The target is the excreted virulence factor EspC (type VII ESX diderm) from Segniliparus.

Target sequence: MKLNTERARQAGREVLTAAEELKSDQTPDSLRSASQRLRGLELSDALSDAATGYEDFLRRFGNELEWLGNTVVSAADVVDMTEEAAKASFDQVDIPV

Starting antibody Fv, with heavy (H:) and light (L:) chains each numbered sequentially: VH: EVQLVESGGGLVQPGGSLRLSCAASGYTLSDYDMHWVRQAPGKGLEWIGGILAGSGTKIFSPKFKGRFTISADTSKNTAYLQMNSLRAEDTAVYYCARDLTYFAFAYWGQGTLVTVSS VL: DIQMTQSPSSLSASVGDRVTITCRASSSSDVLKVHWYQQKPGKAPKLLIYSTSKLQSGVPSRFSGSRSGTDFTLTISSLQPEDFATYYCQQSRIPITFGQGTKVEIK

The predicted pose of the binder on its target:
Amino acid sequence: MKLNTERARQAGREVLTAAEELKSDQTPDSLRSASQRLRGLELSDALSDAATGYEDFLRRFGNELEWLGNTVVSAADVVDMTEEAAKASFDQVDIPV
Amino acid sequence: EVQLVESGGGLVQPGGSLRLSCAASGYTLSDYDMHWVRQAPGKGLEWIGGILAGSGTKIFSPKFKGRFTISADTSKNTAYLQMNSLRAEDTAVYYCARDLTYFAFAYWGQGTLVTVSS
Amino acid sequence: DIQMTQSPSSLSASVGDRVTITCRASSSSDVLKVHWYQQKPGKAPKLLIYSTSKLQSGVPSRFSGSRSGTDFTLTISSLQPEDFATYYCQQSRIPITFGQGTKVEIK
């Protein structure tokens, strides 16, 4: 049975776009700028810690989406050739359940 | 300062097994991905696979799937490459590397040499 | 799988020369990104250019990257003594693949 490769490719592109948006979010930079303006106060340290924590979250989630989107686009491209090659592409990712 | 240090390389017989370690410092491993890349003497670079250490999500080059396994111990801030059924063509310097974005490897260890020979 | 065919395999150049290295991808994709690395003997690769054209922190501005269709290009606008090395391209689709390398030697 042939996959709808164009729908899959488009979904993969949308996931990659979302990953890029998460990983380029400027909120951590804004929090760090505020932290520097308040240097010497306890609020400065809290803003720096929040910036780091939020940046780490955005990167981790963005990376999961990036790997997923990349896999989906790659599989869609291979299905335009053979169904067995597409299955092999999906087998490259081992996502724990 | 971000540093990656590979260890565990050495001489091994064909058909043998070896586990490489990549000790990360200067950052928390669970917040980033980690990849293994190898380079045979006088040859180019070859990607083996990677892990998102926080979730355990893994990807592998089809060439190595089934023989090589990637894992991480976040309590030790260390990633591992388990290599089984080693062959002479697996002789290479093995690097660990951390992605910046889009699989752009911005940080690399110094590499550890694995020699597979009788 | 996307193959990256890198050319030339080697070149000789003088300090001050403009150097161009090309990688051709075996298939086209608008989501394909290419990264460029410099490697000196006995050292790990060093990232120069990521996402096709973005300069990595700490890398001199004489390095640049571009794309035309399936051709990705690394340019060194004015070669310096420290630029004699081997250069690799890398494509960003799973499975990750590298070009075979270009050795830049002093003339």

All structures and outcomes here are computed predictions, not laboratory measurements.

Design 1. Characterise the effect of H:Tyr102Arg on binding to the target.

Prediction: Unfavourable; modelled binding suffers. In CDR-H3, the tyrosine hydrogen-bonds to target Glu20, rests against Glu20 and Glu66, and bonds to Glu66 through its backbone. Arginine would seem to suit these acids, but the variant cannot be placed reliably, so the cause is unclear. The starting design remains the running best.

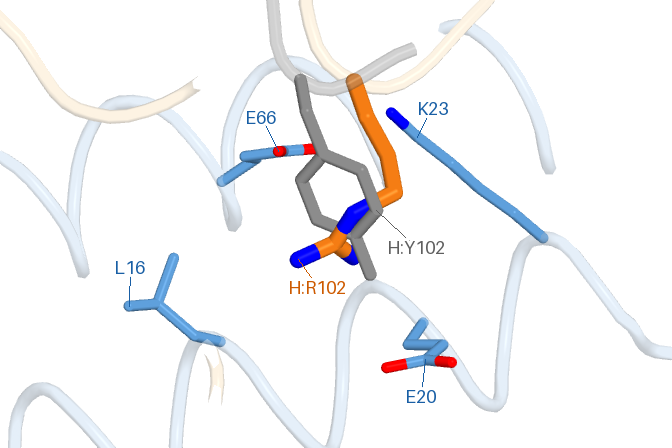
H:Tyr102Arg, with the old side chain gray, the new one orange, and target Leu16, Glu20, Lys23 and Glu66 blue. Throughout, dashed lines are the polar contacts of just the one model drawn; the text follows the consensus of the predictions, so the two can differ.

Design 2. True or false: compared with the running best, L:Ile94Leu changes binding very little.

Prediction: False; binding is expected to deteriorate. This CDR-L3 isoleucine lies against target Asn70, and its backbone hydrogen-bonds to Asn70 and Ser74. Moving the side chain's branch point may disturb that backbone, though there is no dependable structure to confirm it.

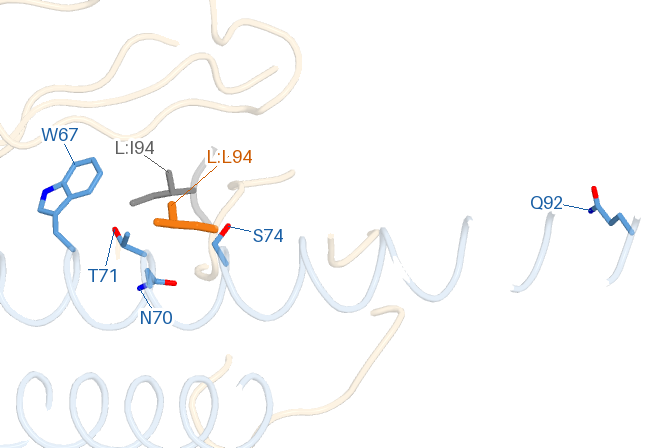
L:Ile94Leu beside target Trp67, Asn70, Thr71 and Ser74.

Design 3. Classify the effect of H:Leu52His on affinity: enhancing, neutral or detrimental?

Prediction: Detrimental to computed affinity. The CDR-H2 leucine nestles against target Asn63, Glu64 and Trp67. Histidine's placement is uncertain, but a flat, polar ring plausibly fits that surface less well.

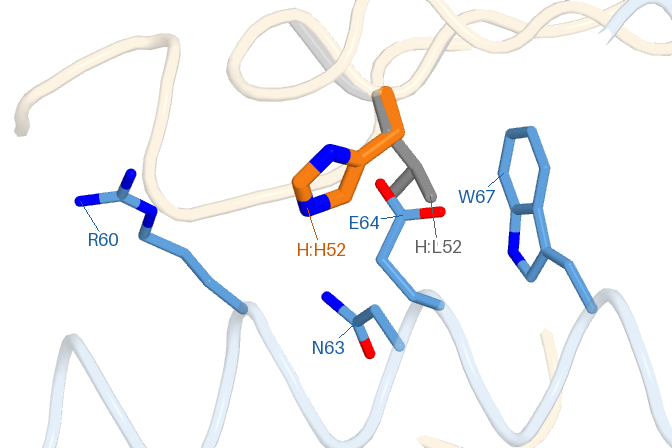
H:Leu52His overlaid on the earlier pose, near target Asn63, Glu64 and Trp67.

Design 4. State how H:Asp33Val alters the interaction with the target.

Prediction: The modelled interaction is diminished. The CDR-H1 aspartate sits against target Trp67. Valine is more hydrophobic, yet branching close to the backbone may crowd the site; with its pose unresolved, that is only an inference.

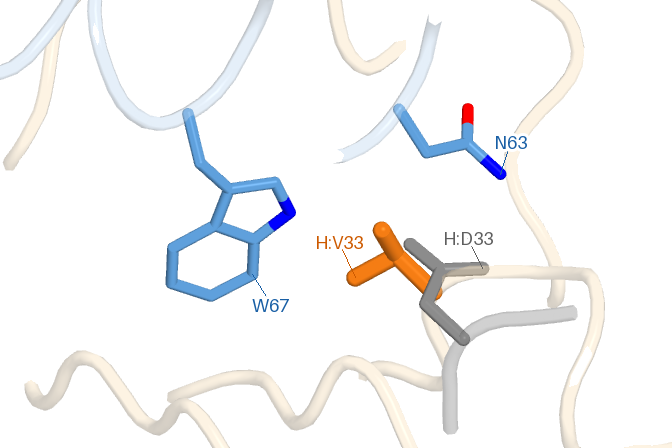
H:Asp33Val with target Asn63 and Trp67.

Design 5. If a variant combining H:Asp33Tyr, H:Ile59Leu and L:Arg93Gly were made, would it lose grip on the target?

Prediction: Yes, its grip is expected to loosen. H:Asp33 and H:Ile59 both contact target Trp67. In CDR-L3, L:Arg93 leans on target Val73, hydrogen-bonds to Ser74 and forms a salt bridge with Asp77. Glycine cannot supply those side-chain contacts, but three simultaneous swaps and an uncertain structure leave the blame unassigned.

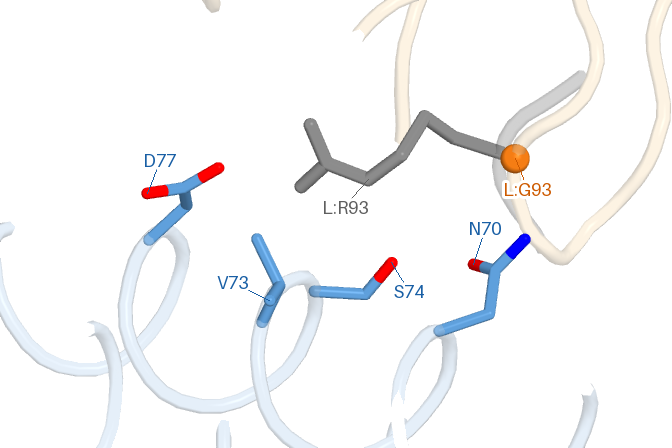
L:Arg93Gly overlaid on the earlier pose, near target Val73, Ser74 and Asp77.

Design 6. Characterise the effect of H:Lys58Phe on binding.

Prediction: Unfavourable; computed binding suffers. This CDR-H2 lysine makes a backbone-to-backbone hydrogen bond with target Asp94. Phenylalanine could in principle keep it, and the variant has no trustworthy pose, so the contacts do not explain the loss.

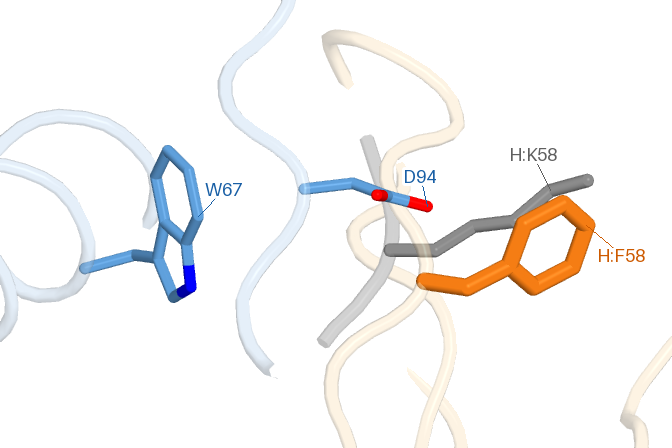
H:Lys58Phe with target Trp67 and Asp94.

Design 7. True or false: compared with the running best, H:Ile51Arg changes binding very little.

Prediction: False; modelled binding deteriorates. The isoleucine only grazes target Trp67, and arginine's contacts cannot be assigned. A long, charged side chain may unsettle CDR-H2, where neighbouring H:Leu52 meets the target directly.

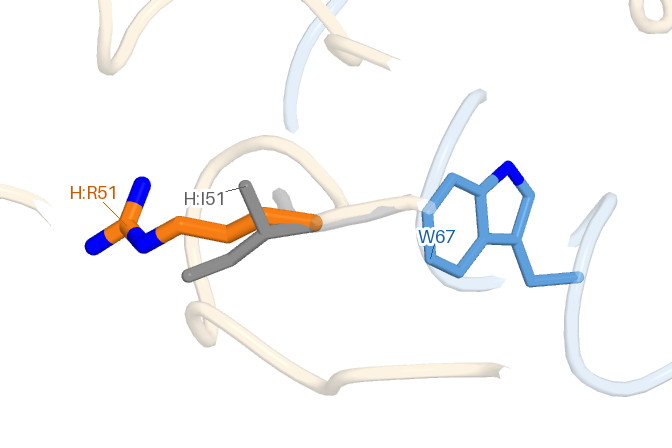
H:Ile51Arg overlaid on the earlier pose, near target Trp67.

Design 8. Classify the effect of H:Phe103Asn on affinity: enhancing, neutral or detrimental?

Prediction: Detrimental to expected affinity. The CDR-H3 phenylalanine presses against target Trp67 and Asn70. No clear binding geometry emerges for the variant, but small, polar asparagine probably cannot replace the ring's broad surface.

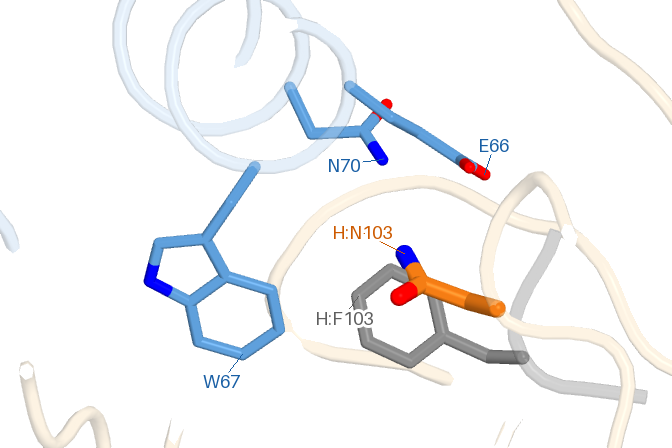
H:Phe103Asn beside target Glu66, Trp67 and Asn70.

Design 9. State how H:Ile59Pro alters the interaction with the target.

Prediction: The computed interaction is diminished. This CDR-H2 isoleucine gives target Trp67 a hydrophobic neighbour. Proline has less reach and constrains the backbone; either could matter, as the variant's arrangement is uncertain. The running best is still the starting design.

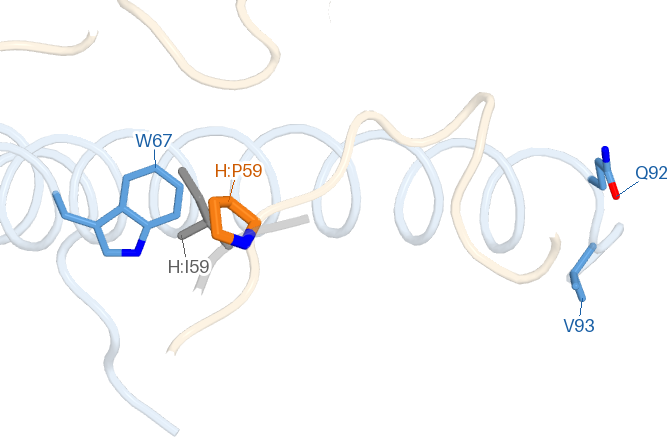
H:Ile59Pro with target Trp67, Gln92 and Val93.

Design 10. If the L:Arg93Leu variant were made, would it lose grip on the target?

Prediction: No, its grip is expected to tighten. Leucine keeps the contact with target Val73 while giving up the Ser74 hydrogen bond and Asp77 salt bridge. Elsewhere, L:Val31 now reaches target Val73, and H:Asp31 loses its backbone bond to target Arg59. Closer hydrophobic packing around Val73 may outweigh the polar losses. This design becomes the running best.

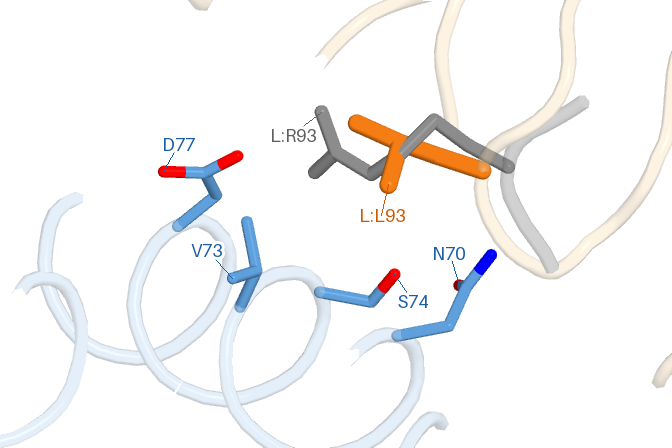
L:Arg93Leu beside target Asn70, Val73, Ser74 and Asp77.

Design 11. Characterise the combined effect of H:Asp33Gly, H:Lys58Thr and L:Leu93Arg on binding.

Prediction: Favourable; modelled binding improves. Where aspartate lay against target Trp67, H:Gly33 only brushes Trp67 and Asn63. H:Lys58 scarcely reaches Trp67 in the running best, and threonine makes no lasting target contact. The restored L:Arg93 keeps target Val73 and regains the Asp77 salt bridge, while L:Val31 lets go of Val73.

Glycine may relieve crowding or remove an unwelcome charge near an acidic helix, but no single swap can be credited. All three are carried forward.

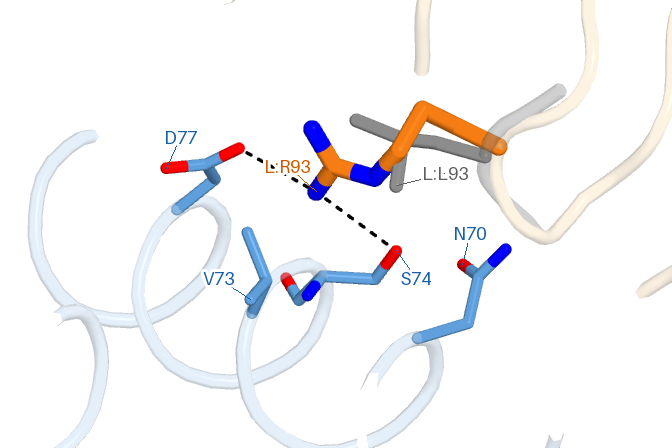
L:Leu93Arg beside target Asn70, Val73, Ser74 and Asp77.

Design 12. True or false: compared with the running best, H:Gly50Trp changes binding very little.

Prediction: False; computed binding deteriorates sharply. This CDR-H2 glycine lies just within reach of target Trp67. A bulky indole probably takes the space that the target's own tryptophan needs, although no reliable structure shows the clash.

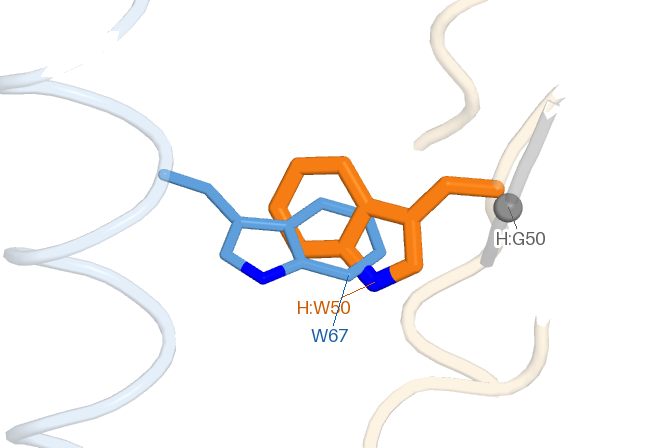
H:Gly50Trp overlaid on the earlier pose, near target Trp67.

Design 13. Classify the effect of L:Arg93Trp on affinity: enhancing, neutral or detrimental?

Prediction: Detrimental to modelled affinity. Tryptophan still touches target Val73 but forfeits the Asp77 salt bridge, and L:Val31 loses contact with target Leu16. Leucine also lacks that bridge yet helps in design 10, so charge alone is an unlikely explanation. The large ring may fail to offer leucine's compensating fit. Arginine stays.

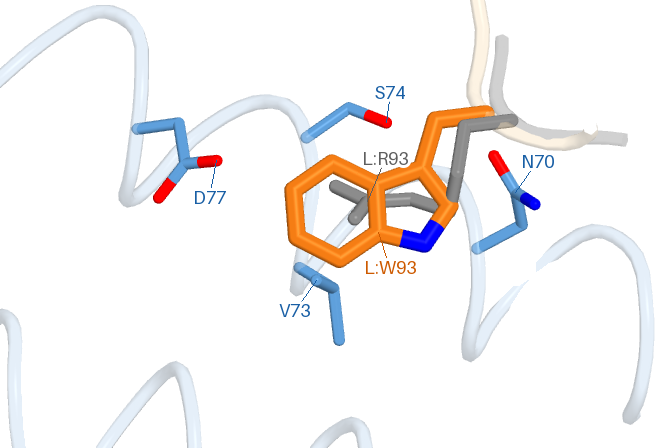
L:Arg93Trp beside target Asn70, Val73, Ser74 and Asp77.

Design 14. State how H:Asp31Asn alters the interaction with the target.

Prediction: The computed interaction is enhanced. The CDR-H1 aspartate forms a salt bridge with target Arg60 but sits near the like charge of Asp56. Asparagine hydrogen-bonds to both, settles against Asp56 and adds a backbone bond to target Asn63. The neutral amide likely removes repulsion while serving acid and base alike. This swap joins the running best.

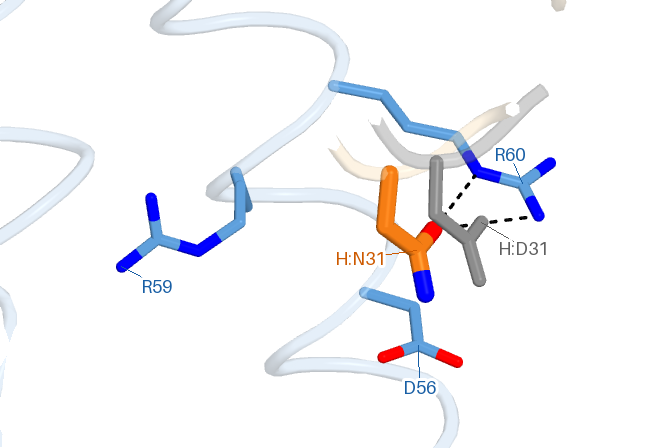
H:Asp31Asn with target Asp56, Arg59 and Arg60.

Design 15. If H:Tyr102Arg were made in the present running best, would it lose grip on the target?

Prediction: No, its expected grip stays about the same. Arginine trades tyrosine's hydrogen bond and packing with target Glu20 for a salt bridge, keeping both the backbone bond and the packing with Glu66. The trade appears even. Since the same swap hurts in design 1, its effect seems to depend on the surrounding interface. Tyrosine is retained.

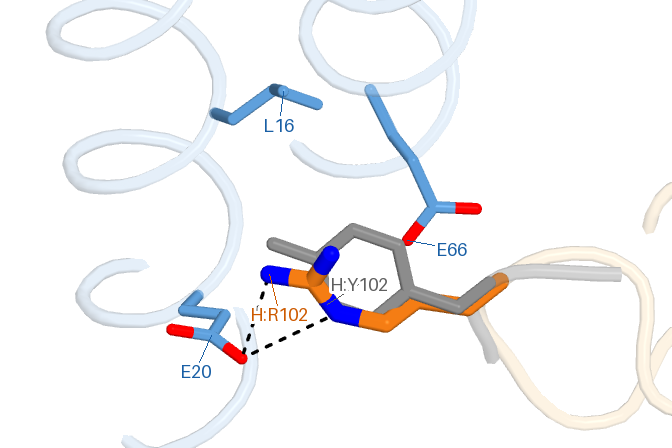
H:Tyr102Arg with target Leu16, Glu20 and Glu66.

The overall best is design 14, which differs from the start by H:Asp31Asn, H:Asp33Gly and H:Lys58Thr. It is predicted to bind far better than the starting design, with moderate confidence in the modelled interface.

Final sequence: VH: EVQLVESGGGLVQPGGSLRLSCAASGYTLSNYGMHWVRQAPGKGLEWIGGILAGSGTTIFSPKFKGRFTISADTSKNTAYLQMNSLRAEDTAVYYCARDLTYFAFAYWGQGTLVTVSS VL: DIQMTQSPSSLSASVGDRVTITCRASSSSDVLKVHWYQQKPGKAPKLLIYSTSKLQSGVPSRFSGSRSGTDFTLTISSLQPEDFATYYCQQSRIPITFGQGTKVEIK

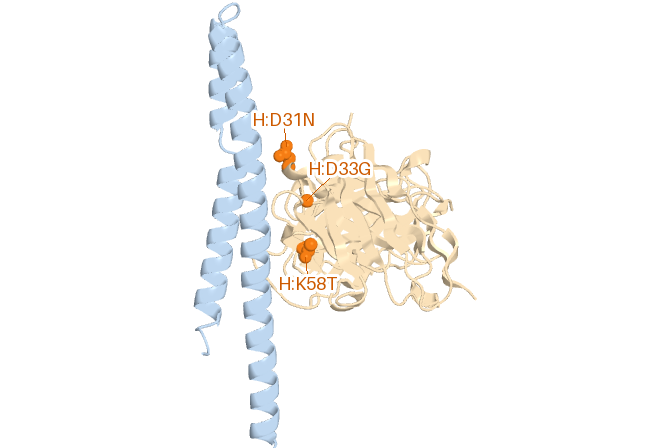
The whole final complex, with the target pale blue, the binder pale orange and side chains that differ from the start as orange spheres.

The predictions favour a binder that surrounds target Trp67 with hydrophobic and ring-bearing side chains while leaving it room. H:His35, H:Leu52, H:Ile59 and H:Phe103 supply that surface, with glycines nearby at H:50 and H:33, although the latter is never tested alone.

Around this core, they favour matched polar partners. A neutral amide at H:31 suits target Asp56 and Arg60, while H:Ser55 and H:Thr57 offer hydroxyls to target Glu64. Tyrosine at H:102 engages target Glu20 and Glu66, and arginine does about as well only in the later background. On the light chain, L:Asp30 pairs with target Arg13, and L:Ile94 presents its backbone to target Asn70 and Ser74. L:93 should cover target Val73, either with arginine, which also reaches Asp77, or with leucine, which is preferred in the starting background.

The predictions disfavour bulk at H:50 most strongly. They also argue against polar replacements at H:52 and H:103, valine at H:33, arginine at H:51, phenylalanine at H:58, proline at H:59, tryptophan at L:93 and even the conservative leucine at L:94.